Nanobody substitutions against a bacterial DUF211 protein

The target was a bacterial DUF211 domain-containing protein, possibly a single domain of it. Its site was a mostly helical surface with adjoining loops, where small and nonpolar side chains lay among several glutamates.

Target sequence: MESVKRVVLDVLKPHQPNALEFSKAIAEVGNDYRVKLTVVEVDENTETLQIEIIGSSIDFEAVQATITSLGGSLHSIDEVEVLSEEDTE

Starting nanobody sequence: EVQLLESGGGEVQPGGSLRLSCAASGFPNNNYPASWYRQAPGKQREWVSTILGKGWMAYAESVKGRFTISRDNAKNTLYLQMSSLRAEDTAVYYCARHNRSSGVRSLDVGLVWGQGTLVTVKP

Folding the sequences together gives this model.
């Protein structure tokens, strides 16, 4: 079974929610996600972010829906890491 | 087509309470995050609250402790319980959800929006 272990996203967000709330929301998508949010640029109305997500099986569709629901916009997927693993119960 | 329909707005005294509802139809899955936004006259639309599929909730600082977001998955309906209302809460309130497969785009962020419901808190 293949699973997505790591993604790096280029995201544009409004000033609210703040970076901490934005990061927490993304981390709450999974049970074991580690989220690193780097603010690359701050403009008058928006912030450009690089977001790294590490987890055992990242649900990208749910991450994207979360970003969109908070007013963010996913511009690109910059990095993706996928591994195959044994099934676990 | 996907649709969102807000209701429950109205006129209320300061300190009063209202419960907004947002009925969703045409969405393939009820587990996606859902949000409330609002727009006061002459202002930009602002984020109010979001609920994730697992039930995690976040609120704008201006409404923390006064507003509660919730969802009834069986009815595909989103709620916003508003209490301790103030004049600055006067706005058109919109629900929004991520547009996965529709060609319809919401303001700048890819959300599907309802038509809005007006909340007026008397001065």
């Amino acid at each position: 079974m293949e699973s997505v272990k790591r993604v790096v996203l280029d995201v544009l967000k409004p000033h609210q929610p703040n970076a901490l709330e934005f990061s927490k929301a993304i981390a709450e998508v999974g049970n074991d996600y580690r989220v690193k949010l780097t603010v690359v640029e701050v403009d008058e109305n928006t912030e450009t972010l690089q977001i790294e997500i590490i987890g055992s099986s990242i649900d990208f569709e749910a991450v994207q829906a979360t970003i969109t629901s908070l007013g963010g916009s996913l511009h690109s997927i910059d990095e993706v890491e996928v591994l195959s693993e044994e099934d676990t119960e | 087509e996907v649709q969102l329909l807000e209701s429950g707005g109205g006129e209320v005294q300061p300190g009063g309470s209202l419960r907004l509802s947002c009925a969703a139809s045409g969405f393939p899955n009820n587990n996606y995050p859902a949000s409330w936004y609002r727009q006061a006259p002459g202002k930009q639309r602002e984020w109010v609250s979001t609920i994730l599929g697992k039930g995690w909730m976040a609120y704008a600082e201006s409404v923390k402790g006064r507003f509660t977001i919730s969802r009834d998955n069986a009815k595909n309906t989103l709620y916003l319980q508003m209490s301790s209302l103030r004049a600055e809460d006067t706005a058109v309130y919109y629900c929004a959800r991520h547009n996965r497969s529709s060609g319809v785009r919401s303001l700048d962020v890819g959300l599907v929006w309802g038509q809005g419901t007006l909340v007026t808190v008397k001065p």

All structures were computer models, and every effect on binding was predicted from them rather than measured. Residues are numbered sequentially along each chain, not by an antibody scheme.

Initially, the binder's CDR1 and CDR3 loops met the target helix carrying Glu61, Ala65 and Ser69, while CDR2 reached target Ala25, Glu28 and Asn31. Each design was compared with its parent, the best design up to that point.

1. Val109 to His, in CDR3, kept about the parent's predicted binding strength and was not adopted. Valine only grazed target Thr68, and histidine grazed Thr68 and Ser73, suggesting a peripheral position in this parent. Binder Tyr32 lost its hydrogen bond to target Glu61 at no evident cost.

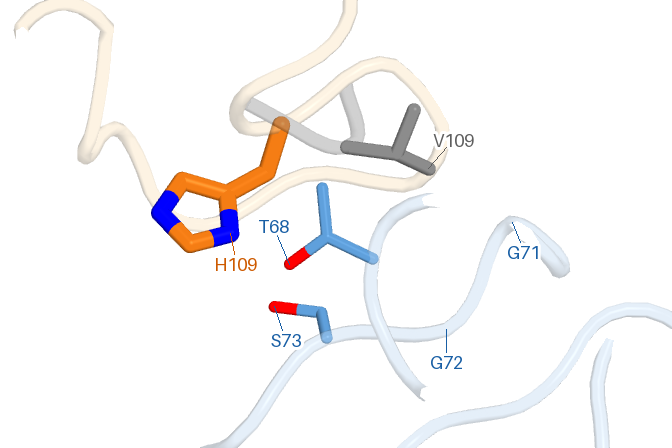
Val109 to His, with the old side chain gray, the new one orange, and target Thr68, Gly71, Gly72 and Ser73 blue. Dashes in these pictures mark polar contacts in a single prediction; the text goes by what most predictions agree on, which may be fewer bonds.

2. For Lys54 to Phe, in CDR2, the predicted change in binding was a large decrease. Lysine had hydrogen-bonded to target Asn31 and the backbone of Gly30, and the variant could not be placed reliably. A phenyl ring cannot donate such bonds, which probably cost the binder an anchor.

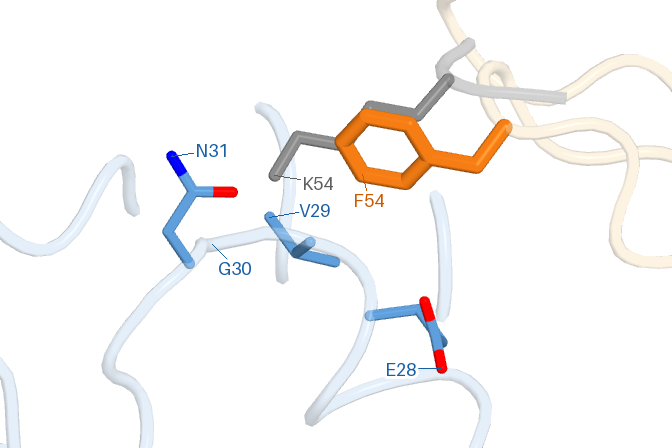
Lys54 to Phe beside target Glu28, Val29, Gly30 and Asn31.

3. Introducing His98 to Phe, in CDR3, improved predicted binding, and this design became the parent. Histidine had rested against target Ala65 and Thr68, whereas phenylalanine lay against Glu61 and Ala65. A nonpolar ring may have better suited the alanine-centered patch. Binder Tyr32 also gained contact with target Ala62, and binder Trp47 and Glu61 with target Gln16.

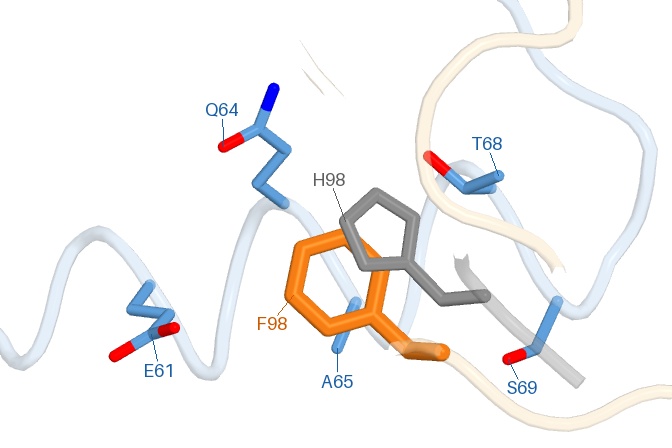
His98 to Phe near target Glu61, Ala65 and Thr68.

4. With Tyr32 to Asp, in CDR1, the modelled complex was about as tight as before, and the parent stayed. Tyrosine had hydrogen-bonded to target Glu61 and covered Glu61, Ala62 and Ala65, while aspartate made no lasting contact. Binder Phe98 shifted from target Glu61 to Thr68. Despite its contacts, the tyrosine appeared dispensable.

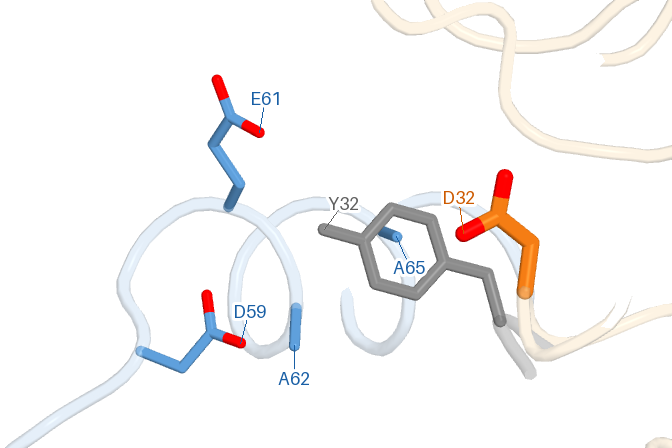
Tyr32 to Asp near target Asp59, Glu61, Ala62 and Ala65.

5. The Leu111 to Asp substitution, in CDR3, compromised predicted affinity. Leucine had leaned on target Thr68, but the charged aspartate found no steady partner, suggesting that nonpolar contact mattered here. Although binder Phe98 picked up target Thr68, binder Lys54 lost its bond to target Gly30, and binder Glu61 its hold on target Gln16.

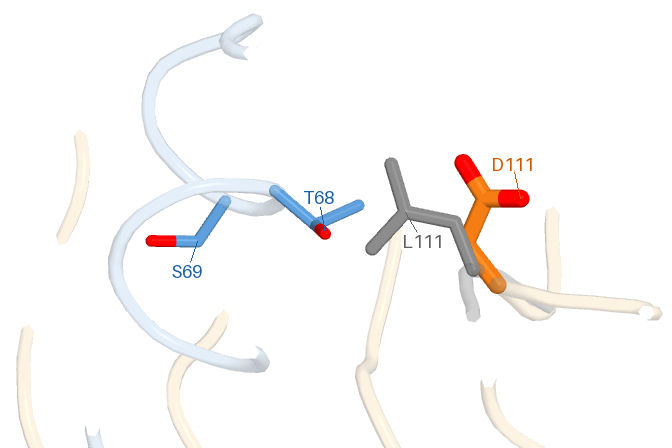
Leu111 to Asp beside target Thr68 and Ser69.

6. The binder with Thr50 to Asn, in CDR2, was predicted to fall far short of the parent. Threonine had both hydrogen-bonded to the backbone of target Ser69 and touched Leu70. The variant gave no dependable binding arrangement. Asparagine is polar too, but longer and without a methyl group, so it probably could not fill both roles.

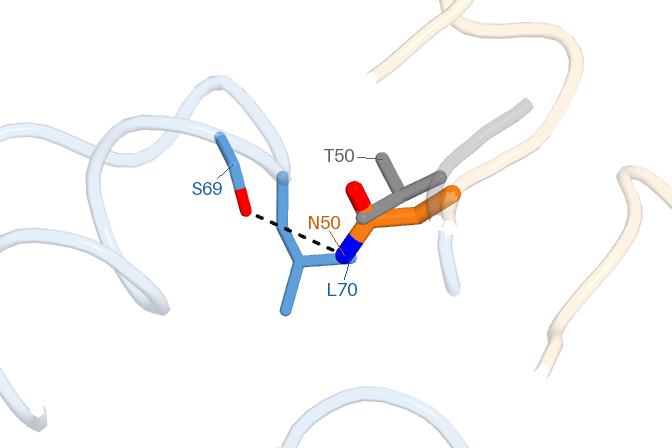
Thr50 to Asn beside target Ser69 and Leu70.

7. Trp56 to Gly, in CDR2, strengthened the computed interaction and was carried forward. Tryptophan had spread across target Glu21, Lys24, Ala25 and Glu28, and glycine replaced all this with a backbone hydrogen bond to Glu28. Removing a bulky ring from this largely charged surface may have let the main chain settle more favorably.

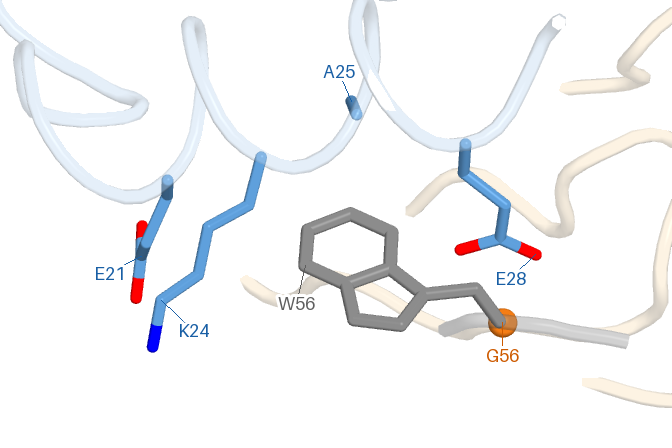
Trp56 to Gly near target Glu21, Lys24, Ala25 and Glu28.

8. For Phe98 to Glu, the computed result was a large decrease in binding. The ring had covered target Glu61, Gln64 and Ala65, and no trustworthy complex emerged without it. The likely causes were lost nonpolar packing and a negative charge brought close to target Glu61.

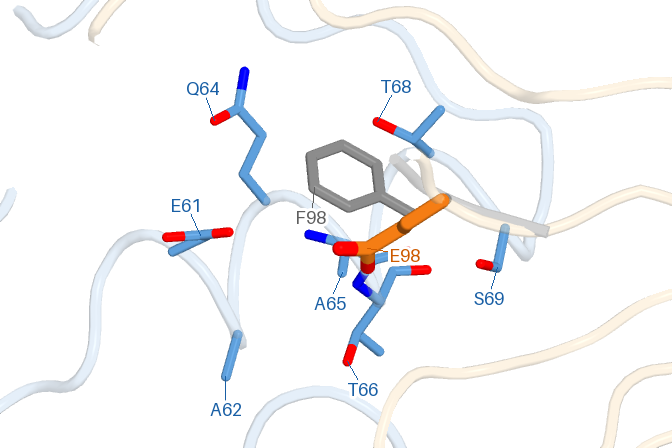
Phe98 to Glu, with the variant laid onto the earlier design's pose, near target Glu61, Gln64 and Ala65.

9. Introducing Leu111 to Glu brought a steep decline in predicted binding. Glutamate kept leucine's contact with target Thr68, and binder Trp47 even gained a hydrogen bond to the backbone of target Ser69. The contacts did not explain the loss, though partly burying a charge may have been costly.

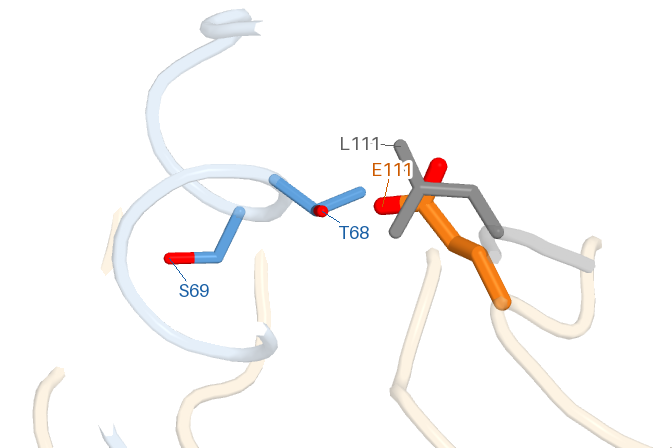
Leu111 to Glu beside target Thr68 and Ser69.

10. When Val104 to Gly and Ser106 to Ile were introduced together in CDR3, the modelled complex was tighter, and both passed into the parent. Position 104 had no stable target contact before or after. Serine had none either, but Ile106 packed against target Phe60 and made a backbone hydrogen bond to Gln64. A new hydrophobic contact and a more flexible loop could each have helped, and neither substitution was tested alone.

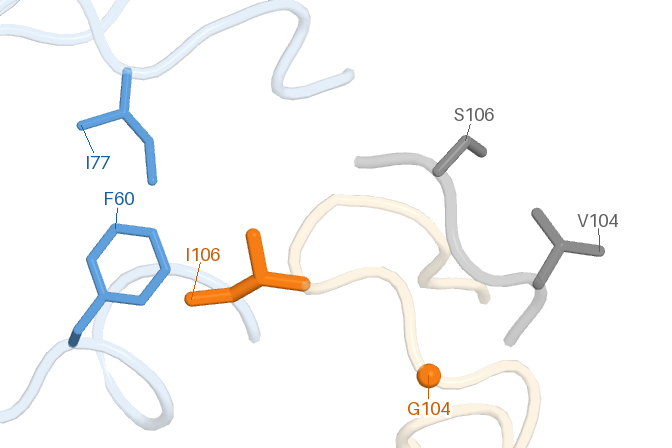
Ser106 to Ile and Val104 to Gly, with the old binder laid onto the new pose, near target Phe60 and Ile77.

11. Phe98 to Asp severely compromised predicted affinity. Phenylalanine had spanned target Glu61, Gln64, Ala65 and Thr68, while aspartate reached only Ala65. Also lost were the salt bridge from binder Arg100 to target Glu61, the packing of binder Ile106 against target Phe60, and that of binder Glu61 against target Gln16. Again, an acid seemed a poor match for this patch.

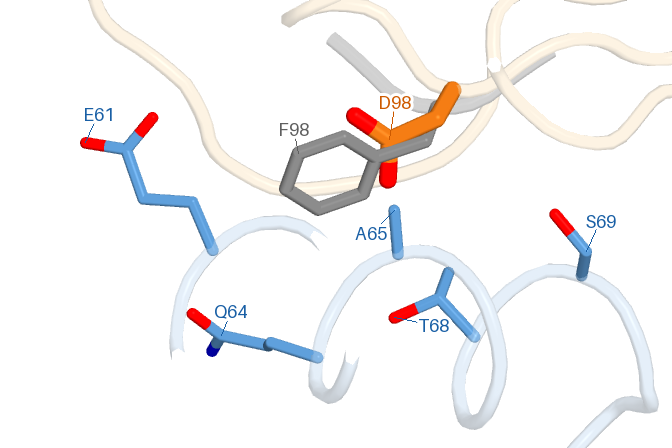
Phe98 to Asp near target Glu61, Gln64, Ala65 and Thr68.

12. The binder with Arg100 to His, in CDR3, underperformed the parent in predicted binding. Arginine had formed a salt bridge with target Glu61 and a hydrogen bond to Gln64. Histidine still lay against that glutamate but made neither bond, probably because it is shorter and mostly uncharged.

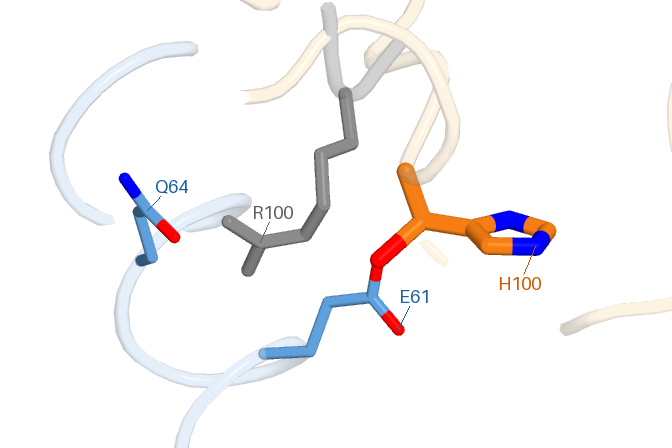
Arg100 to His beside target Glu61 and Gln64.

13. With Pro33 to Ile, in CDR1, the computed interaction lost much of its strength. Proline had fitted against target Ala65, Thr66 and Ser69. Isoleucine missed Ser69, and binder Tyr32 lost its packing along the helix. Since that tyrosine had earlier seemed dispensable, a change in loop shape was a likelier cause than its lost contacts alone.

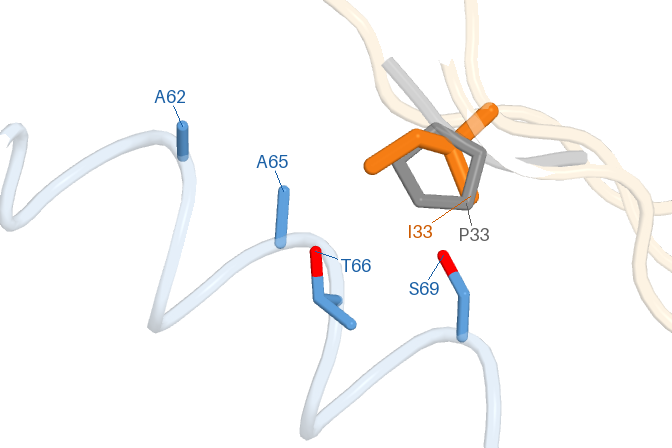
Pro33 to Ile near target Ala62, Ala65, Thr66 and Ser69.

14. For Pro33 to Trp, the predicted change was a sharp decrease in binding. Proline's fit against target Ala65, Thr66 and Ser69 gave way to an uncertain placement of the binder. The large indole probably had no room so close to the helix.

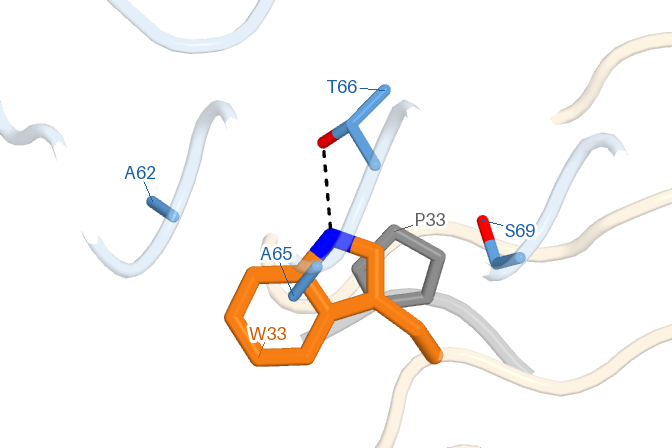
Pro33 to Trp near target Ala62, Ala65, Thr66 and Ser69.

15. Introducing Leu107 to Phe with Leu111 to Glu, both in CDR3, gave a large decline in predicted binding. Leu107 had nestled against target strand residues Leu74, Ser76 and Ile77, whereas phenylalanine only brushed His75 and Ser76. Position 111 went from covering target Thr68 and Ser69 to skimming Thr68, and binder Glu61 stopped packing against target Gln16. Leu111 to Glu had been very damaging alone, so the effect of Phe107 remained unresolved.

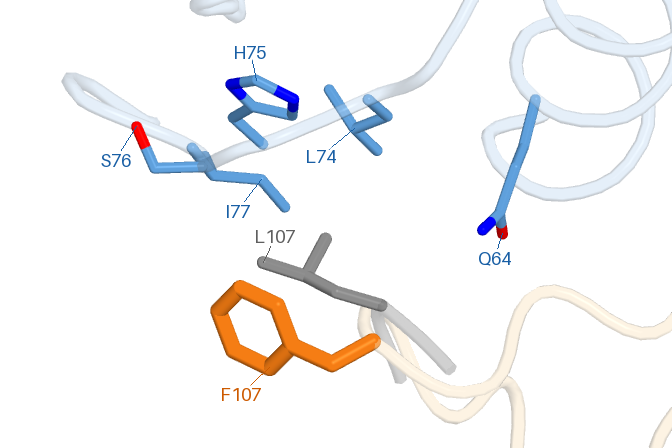
Leu107 to Phe near target Leu74, His75, Ser76 and Ile77.

16. When Arg100 to Gln was introduced, the modelled complex was weaker. Glutamine scarcely reached target Glu61 and kept neither the salt bridge nor the bond to Gln64. Binder Phe98 and Leu107 lost contact with target Glu61 and Ile77, respectively. As with histidine, the missing charge and reach probably mattered, even though binder Glu61 no longer sat near the like charge of target Glu21.

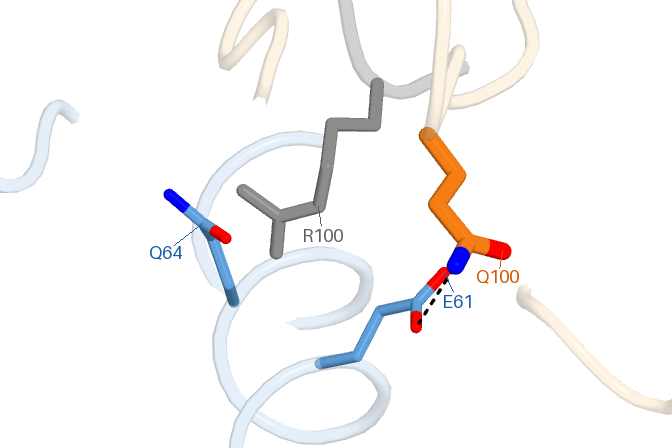
Arg100 to Gln beside target Glu61 and Gln64.

17. Pro33 to Phe in CDR1, combined with Leu52 to Tyr in CDR2, greatly reduced predicted affinity. Proline had met target Ala65, Thr66 and Ser69, and leucine had met Ala25, but the variant could not be positioned with confidence. Earlier results made the loss of proline a plausible cause, although the tyrosine's share could not be separated.

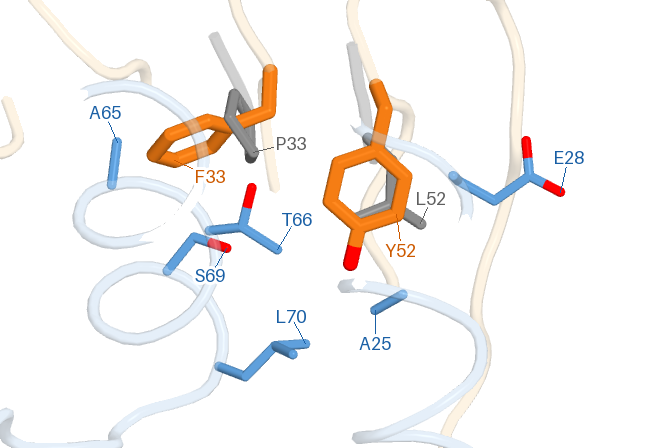
Pro33 to Phe and Leu52 to Tyr near target Ala25, Glu28, Ala65, Thr66 and Ser69.

18. The binder with Val109 to Leu was predicted to bind less well than the parent. Valine by then rested on target Gln64, and leucine added Ala65. Binder Phe98, however, lost target Glu61 and Gln64, suggesting that leucine crowded it in this parent. Binder Glu61 also moved clear of target Glu21, evidently without compensating.

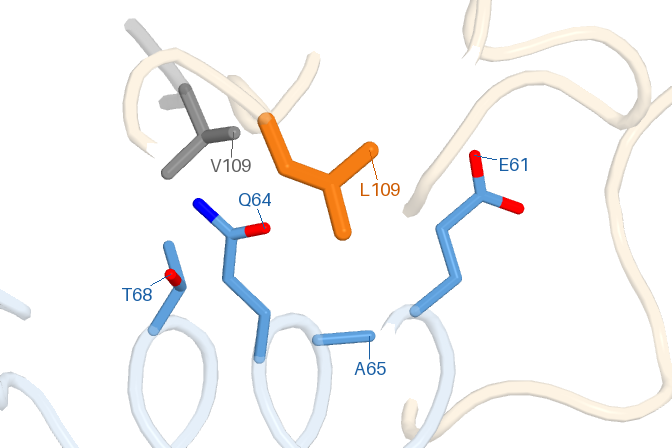
Val109 to Leu near target Glu61, Gln64, Ala65 and Thr68.

19. Leu111 to Tyr left the computed interaction far weaker than the parent's. Both side chains contacted target Thr68 and Ser69, and the only loss was between binder Phe98 and target Gln64. That hardly explained so large a drop, though the bigger, more polar ring may have fitted poorly.

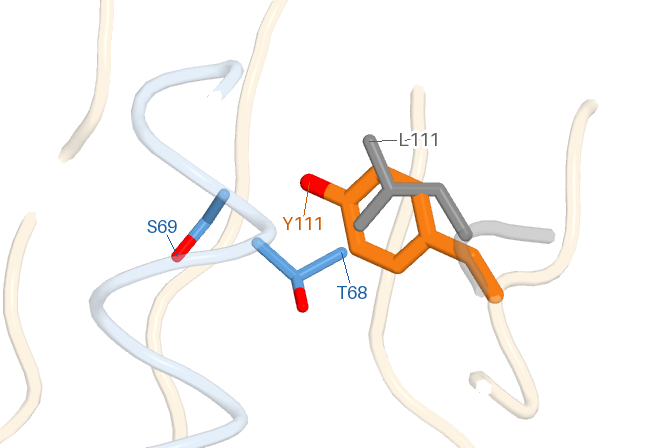
Leu111 to Tyr beside target Thr68 and Ser69.

Design 10 was the best overall, carrying Trp56 to Gly, His98 to Phe, Val104 to Gly and Ser106 to Ile. Its interface was modelled with confidence, and it was predicted to bind far better than the starting nanobody.

Final sequence: EVQLLESGGGEVQPGGSLRLSCAASGFPNNNYPASWYRQAPGKQREWVSTILGKGGMAYAESVKGRFTISRDNAKNTLYLQMSSLRAEDTAVYYCARFNRSSGGRILDVGLVWGQGTLVTVKP

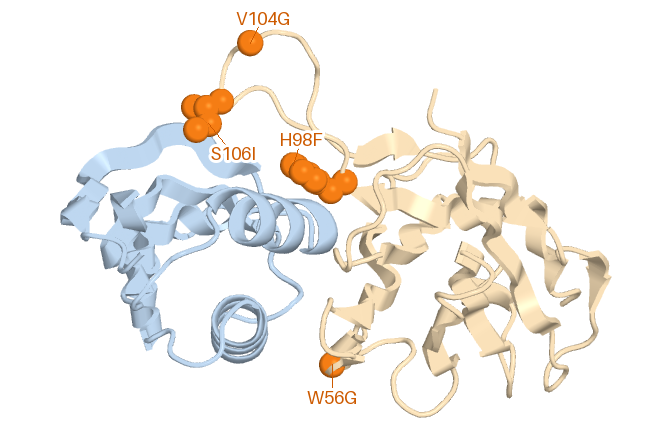
The whole final complex, with the target pale blue, the binder pale orange and the side chains that differ from the start as orange spheres.

The predictions favored a close, largely nonpolar fit along the target helix from Phe60 to Leu70. On the binder, that meant proline at 33, phenylalanine at 98, compact valine at 109 and leucine at 111, supported by polar bonds from Thr50, Lys54 and the long, positively charged Arg100. They also favored glycine over tryptophan at 56, and Gly104 paired with Ile106. Binder Ser35, Tyr37, Trp47, Leu52, Glu61, Lys64 and Leu107 contacted the target but were never varied alone, while Tyr32 tolerated aspartate. The predictions argued against acids at 98 or 111, larger side chains at 33, tyrosine at 111, leucine at 109, and substitutions that gave up the polar bonds at 50, 54 or 100.